Mutating a minibinder against a long-chain-fatty-acid–CoA ligase

A tyrosine on a helix, joined by a phenylalanine from a nearby strand, marked the site on this long-chain-fatty-acid–CoA ligase from the Terrabacteria group. Every structure and binding outcome here was computed, with no measured affinity behind it.

Target sequence: MATVDEYGHIDIVDRKKDMIISEGENISSIEVEGALYEHPAVLEAAVIAVPHEKWGETPHAFVVVRPGHTVSEEELIAFSREKLAHFKAITGVTFVDELPKTASGKIQKVHLHRQYWDSIGKTGRYVN

Starting minibinder, 63 residues: SDEEEAVEASIYKAILLTLVKNGKISPKQALKNAKRKEKKYRSERALRRFRELKRALRKIISQ

The two are predicted to dock like this:
Amino acid sequence: MATVDEYGHIDIVDRKKDMIISEGENISSIEVEGALYEHPAVLEAAVIAVPHEKWGETPHAFVVVRPGHTVSEEELIAFSREKLAHFKAITGVTFVDELPKTASGKIQKVHLHRQYWDSIGKTGRYVN
Amino acid sequence: SDEEEAVEASIYKAILLTLVKNGKISPKQALKNAKRKEKKYRSERALRRFRELKRALRKIISQ
Repeated sequence: MATVDEYGHIDIVDRKKDMIISEGENISSIEVEGALYEHPAVLEAAVIAVPHEKWGETPHAFVVVRPGHTVSEEELIAFSREKLAHFKAITGVTFVDELPKTASGKIQKVHLHRQYWDSIGKTGRYVN
Repeated sequence: SDEEEAVEASIYKAILLTLVKNGKISPKQALKNAKRKEKKYRSERALRRFRELKRALRKIISQ
């Protein structure tokens, strides 16, 4: 039985970083990111699992918008629904100026995950 | 590093304001969360992001 309180130990330590489990279905964050990169306004995108009241987890996108372009959260959600099976579509977007990266340029999803969980107040399980 | 803290604070600000905009967290609870998170930072650049965040949240609360 999985709850939000249990995510901190089991899900973070044992889960592949690119896997999102939504209502028992496995979703590849890489596949979802690939779909988002097809949108002309998307400069960079990173997708992580976030809590969802109904499905346990759901894909959430962090998006850097290409200079000179505009796009809404709603447009990107609809775009992902057109490109992917419905259960794989993103359910939310946070627009950011930049993504956290290693010196080699690899996006550090662990920092996105940490900041998201900290923002909703769920920090105690895996922070030690 | 100062740069790492600034990026983290900027992302935290964006997430929290998005959650408030979408009705996932109340502005008052978000302000409480922001005040607690701010204590983990020392960089002036990061603390500036938290000041901006708190100012935005207080404006929402006062409406």

The binder's first helix made most of the starting interface. Its Val7 and Ile11 lay against target Pro100, while its Ile15 and Leu19 met that tyrosine, Tyr116. From the second helix, Asn33 and Lys37 reached target Ser119 and Asp118, respectively. Each trial mutated the incumbent, the best binder so far, and was judged against it.

1. I11P was predicted to be severely detrimental to binding. Ile11, in the first helix, had rested against target Pro100, Leu112 and Gln115. With proline, the binder adopted a different pose, in which this residue only grazed target Val110, His113 and Arg114. Proline probably both distorted the helix and removed a hydrophobic anchor. Ile11 stayed.

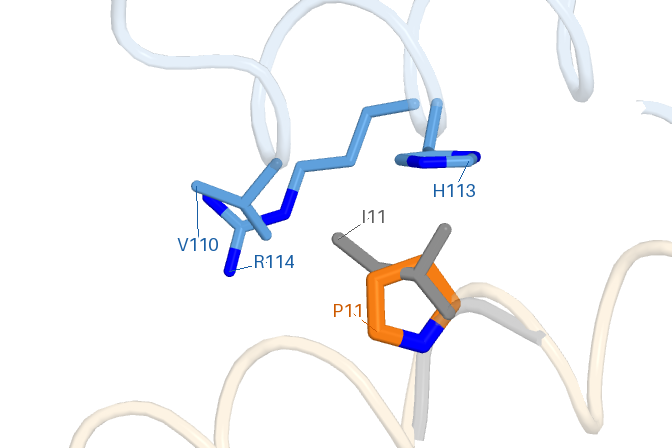
I11P near target Val110, His113 and Arg114, with the old binder laid onto the variant's pose (old side chain gray, new orange, target residues blue). The close-ups each come from a single predicted structure, whose polar contacts are dashed; the text follows the consensus of the predictions, so the two can differ.

2. The computed effect of T18S on binding was unfavorable. Thr18, late in the first helix, had brushed target Val93 and Thr94, whereas serine brushed only Val93. Losing the methyl group may have loosened this edge, although binder Glu8 gained a hydrogen bond to target His111. The mutation was dropped.

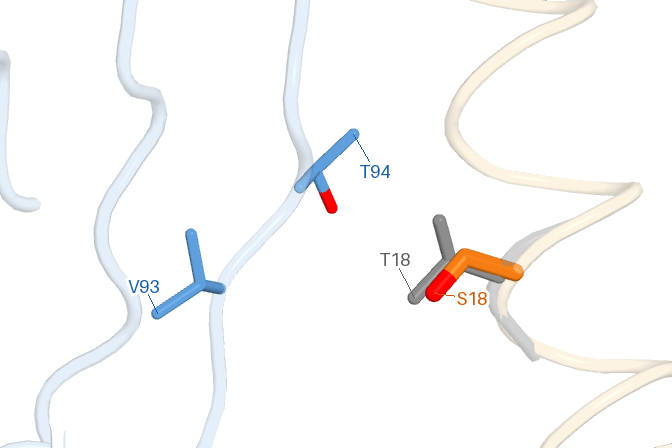
T18S beside target Val93 and Thr94.

3. The modelled outcome of T18P with K37N was a loss of binding. Pro18 made no stable contact, and Asn37 gave up the lysine's salt bridge to target Asp118 and hydrogen bond to Gln115. Helix strain, the lost charge pair or both could have been responsible. Neither mutation was kept.

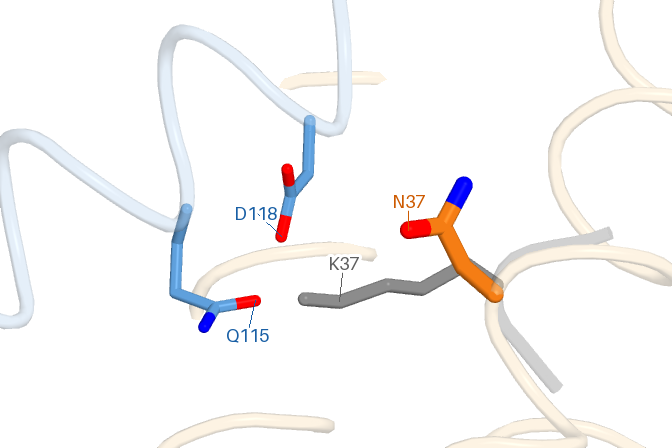
K37N beside target Gln115 and Asp118.

4. With I15Q, the binder was expected to grip the target about as well as before. Ile15 had packed against target Phe62, Gln115, Tyr116 and Ser119. Glutamine kept the last two and hydrogen-bonded to target Thr94, while binder Ile11 picked up target Phe62 and Val96. The gains apparently offset the losses, and the incumbent stood.

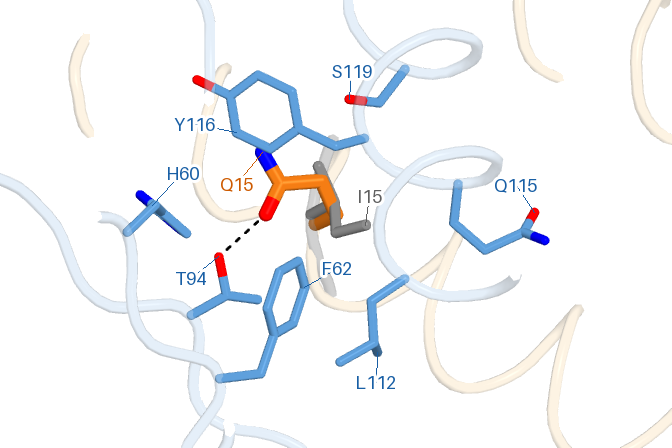
I15Q among target Phe62, Thr94, Gln115, Tyr116 and Ser119.

5. The prediction classed R36L as affinity-neutral. Neither arginine nor leucine at this second-helix position held a lasting contact with the target, so the charge presumably mattered little. Arg36 remained.

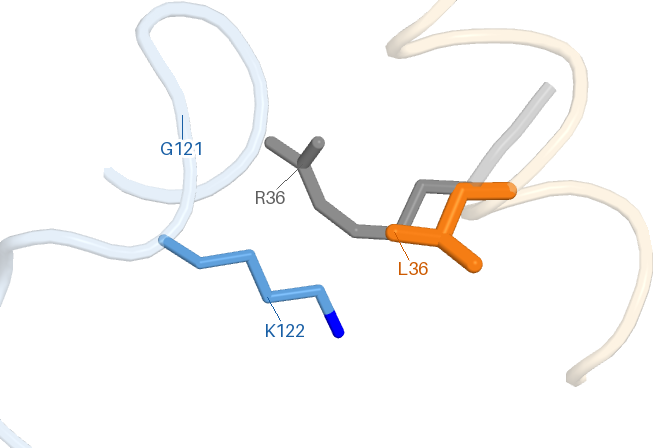
R36L with target Gly121 and Lys122.

6. L19I was predicted to be neutral for binding. Both isomers lay against target Tyr116, Ser119 and Ile120, suggesting that this patch accepted either branching pattern. The incumbent kept Leu19.

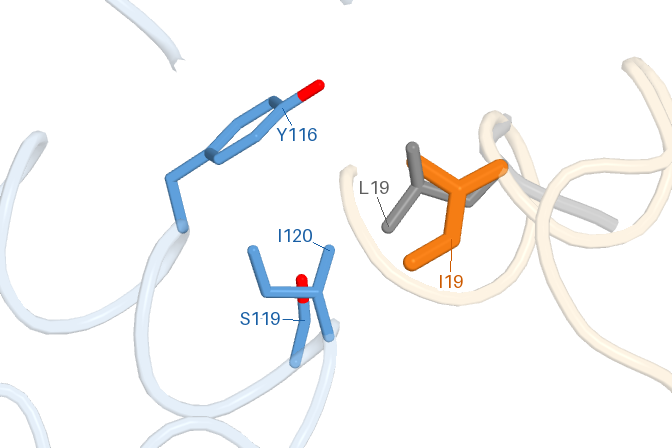
L19I beside target Tyr116, Ser119 and Ile120.

7. The computed effect of S10R with A14L was strongly unfavorable. In the first helix, Ser10 had only skimmed target Asp97, and Ala14 target Thr94, Phe95 and Val96. Arginine formed salt bridges to Asp97 and Glu98, and leucine leaned on Val96. These attractive-looking contacts did not explain the loss, and the pair was discarded.

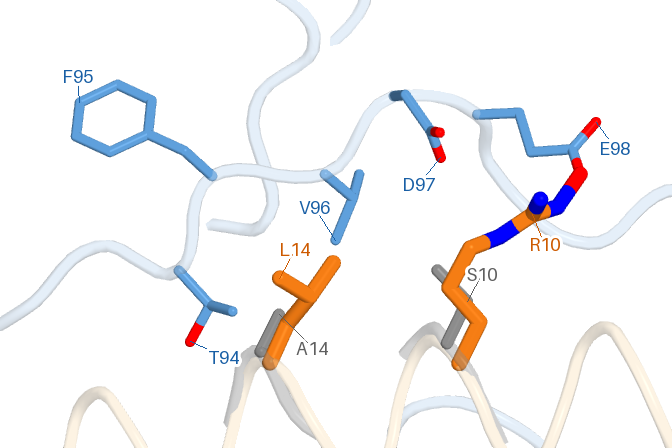
A14L and S10R along target Thr94 to Glu98.

8. The modelled outcome of A14L alone was a large loss of binding. Alanine had sat close to target Thr94 through Val96, but with leucine the binder could not be placed reliably. I inferred that the helix passed too near the target here for a bulky side chain, which could also explain the previous trial. Ala14 stayed.

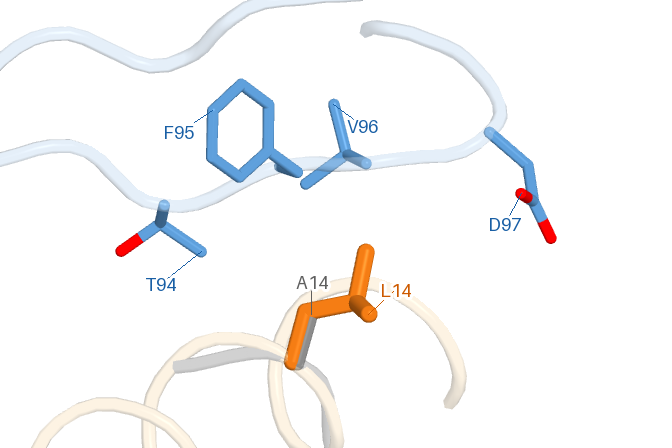
A14L, laid onto the earlier design's pose, beside target Thr94 to Asp97.

9. With T18N, the binder was expected to grip the target better. Where threonine had made only glancing contact, asparagine hydrogen-bonded to target Glu73 and the backbone of Val93. Its amide probably reached partners that the shorter hydroxyl side chains of threonine and serine could not. This design became the incumbent.

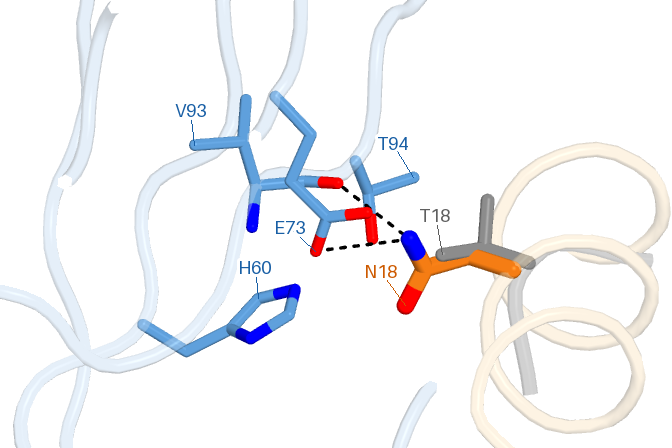
T18N among target His60, Glu73, Val93 and Thr94.

10. The prediction classed I15S as sharply affinity-reducing. Of isoleucine's four packing partners on the target, serine retained only Tyr116. Since glutamine had been tolerated earlier, lost bulk seemed a likelier cause than polarity. Ile15 was retained.

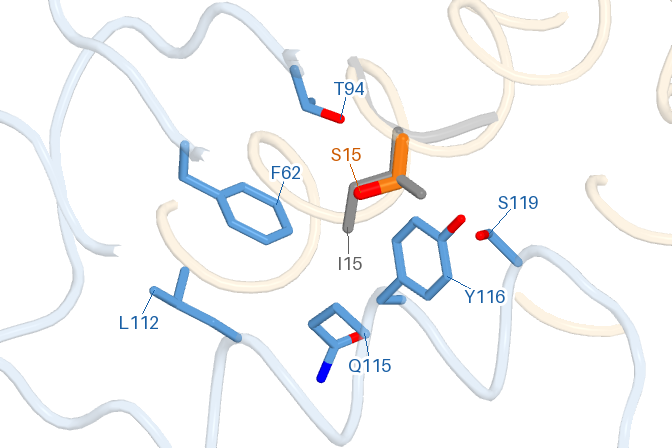
I15S among target Phe62, Gln115, Tyr116 and Ser119.

11. Together, E8N and N33R were predicted to be beneficial for binding. In the first helix, Glu8 had scarcely reached target Gln115, whereas Asn8 settled against both it and His111. Arg33 kept the asparagine's hydrogen bond to the target's Ser119 backbone, added one to the Ile120 backbone and lay against Gly121. Both were carried forward, though their contributions could not be separated.

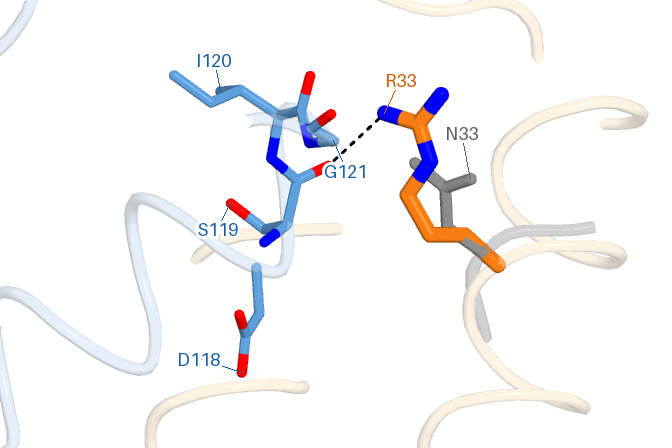
N33R beside target Asp118, Ser119, Ile120 and Gly121.

12. The computed effect of Y12Q with L19Y was strongly unfavorable. Gln12, in the first helix, traded the tyrosine's packing on target Asp118 and Ser119 for hydrogen bonds to Gln115 and Ser119. Tyr19 met target Tyr116 and Ile120, where leucine had met Ser119 and Ile120, and binder Asn18 lost its bond to target Glu73. Removing one ring or inserting the other may have unseated the helix. Both mutations were rejected.

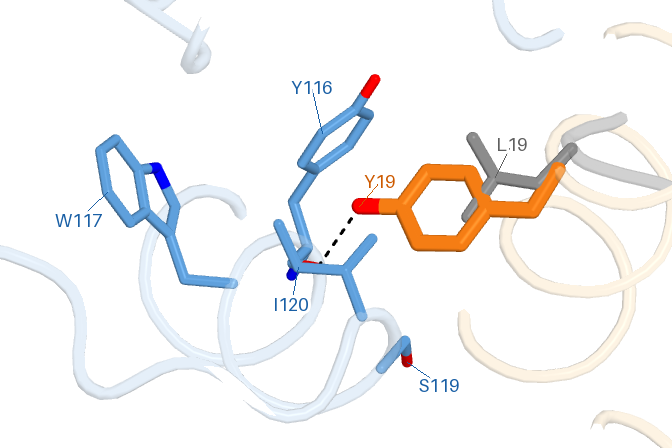
L19Y beside target Tyr116, Trp117, Ser119 and Ile120.

13. The modelled outcome of E4A was no real change in binding. Alanine removed a hydrogen bond from the start of the first helix to target His111, a bond perhaps too exposed to water to be worth much. Glu4 stayed.

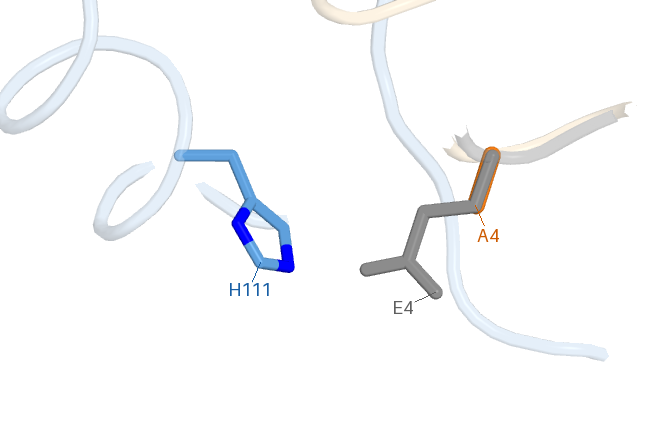
E4A with target His111.

14. With I25V, the expected grip on the target was about the same. Either residue, in the loop between the binder's helices, only grazed target Ser119, so one methyl group probably had little to contribute. The incumbent was unchanged.

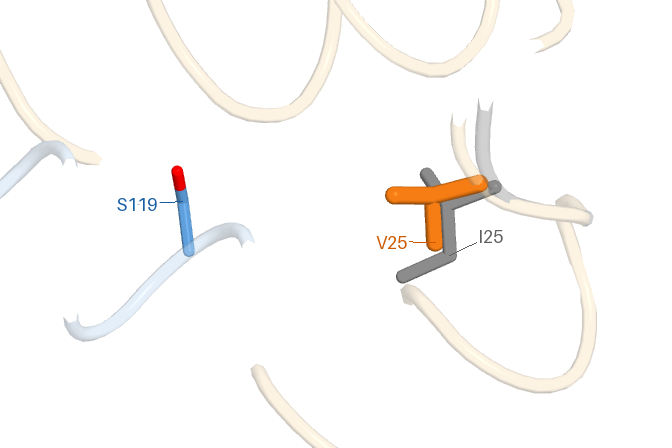
I25V with target Ser119.

15. The prediction classed L16F as affinity-enhancing. Like leucine, phenylalanine at this first-helix position rested on target Ser119, and the differences lay elsewhere. Binder Asn8 gained hydrogen bonds to target His111 and, through backbone, Gln115. Binder Tyr12 exchanged its packing on target Asp118 and Ser119 for a hydrogen bond to Asp118, and binder Ile15 left Ser119. The larger ring may have subtly reseated the helix. Phe16 joined the incumbent.

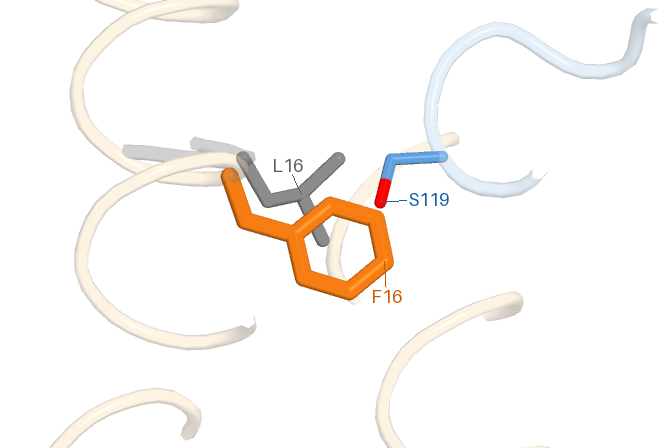
L16F beside target Ser119.

16. N8Q was predicted to be neutral for binding. Glutamine lost the asparagine's contacts with target His111, but kept the backbone hydrogen bond with Gln115 and packed against that residue, which may have compensated. Asn8 remained.

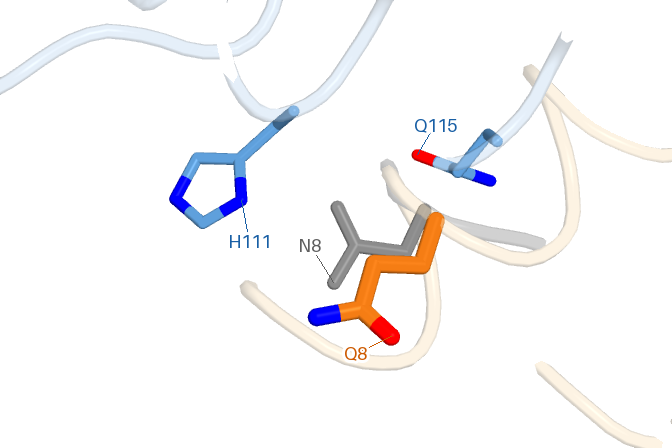
N8Q beside target His111 and Gln115.

17. The computed effect of V7E on binding was negligible. Like valine, glutamate lay against target Glu98 and Pro100, presumably through its methylene groups. It brought a like charge near Glu98, and binder Asn8 lost hold of target His111, yet neither carried an evident cost. Val7 stayed.

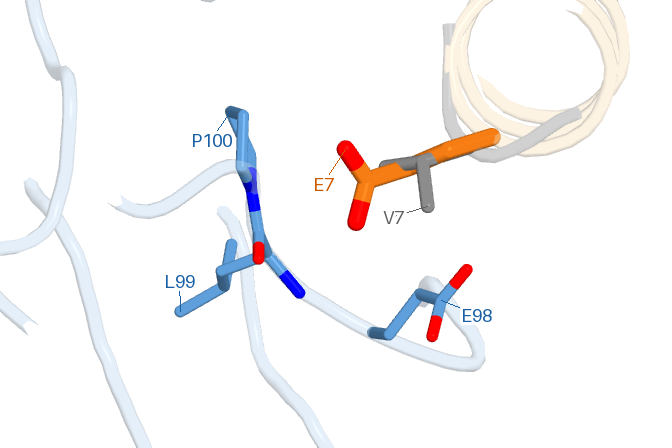
V7E beside target Glu98, Leu99 and Pro100.

The best design came from trial 15 and carried E8N, L16F, T18N and N33R. It was predicted to bind far better than the start, with a confidently modelled interface.

Final sequence: SDEEEAVNASIYKAIFLNLVKNGKISPKQALKRAKRKEKKYRSERALRRFRELKRALRKIISQ

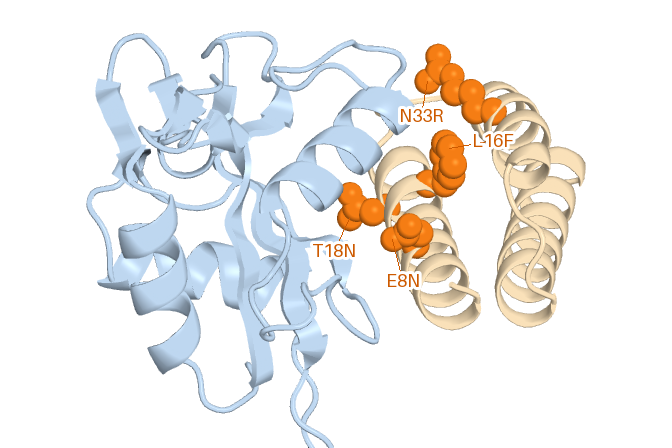
The final complex, with the target pale blue, the binder pale orange and the side chains that differ from the start as orange spheres.

The predictions favored a binder helix with substantial side chains at three positions: Ile11 against target Pro100 and Leu112, Ile15 against target Phe62 and Tyr116, and Leu19 against target Tyr116 and Ile120. Glutamine served about as well at 15, as did isoleucine at 19. They also favored a small residue at 14, phenylalanine at 16 over target Ser119, and asparagine at 18 to bridge target Glu73 and the Val93 backbone.

Around that core, the preferred binder combined an amide at 8 with arginine at 33, kept Tyr12, and set Lys21 and Lys37 against target Glu73 and Asp118, respectively. Binder positions 4, 7, 25 and 36 tolerated the mutations tried. The predictions argued against proline in the contact helix, leucine at 14, serine at 15 or 18, and Y12Q combined with L19Y. Added salt bridges or hydrogen bonds did not rescue predicted binding where side-chain size seemed ill suited to the surface.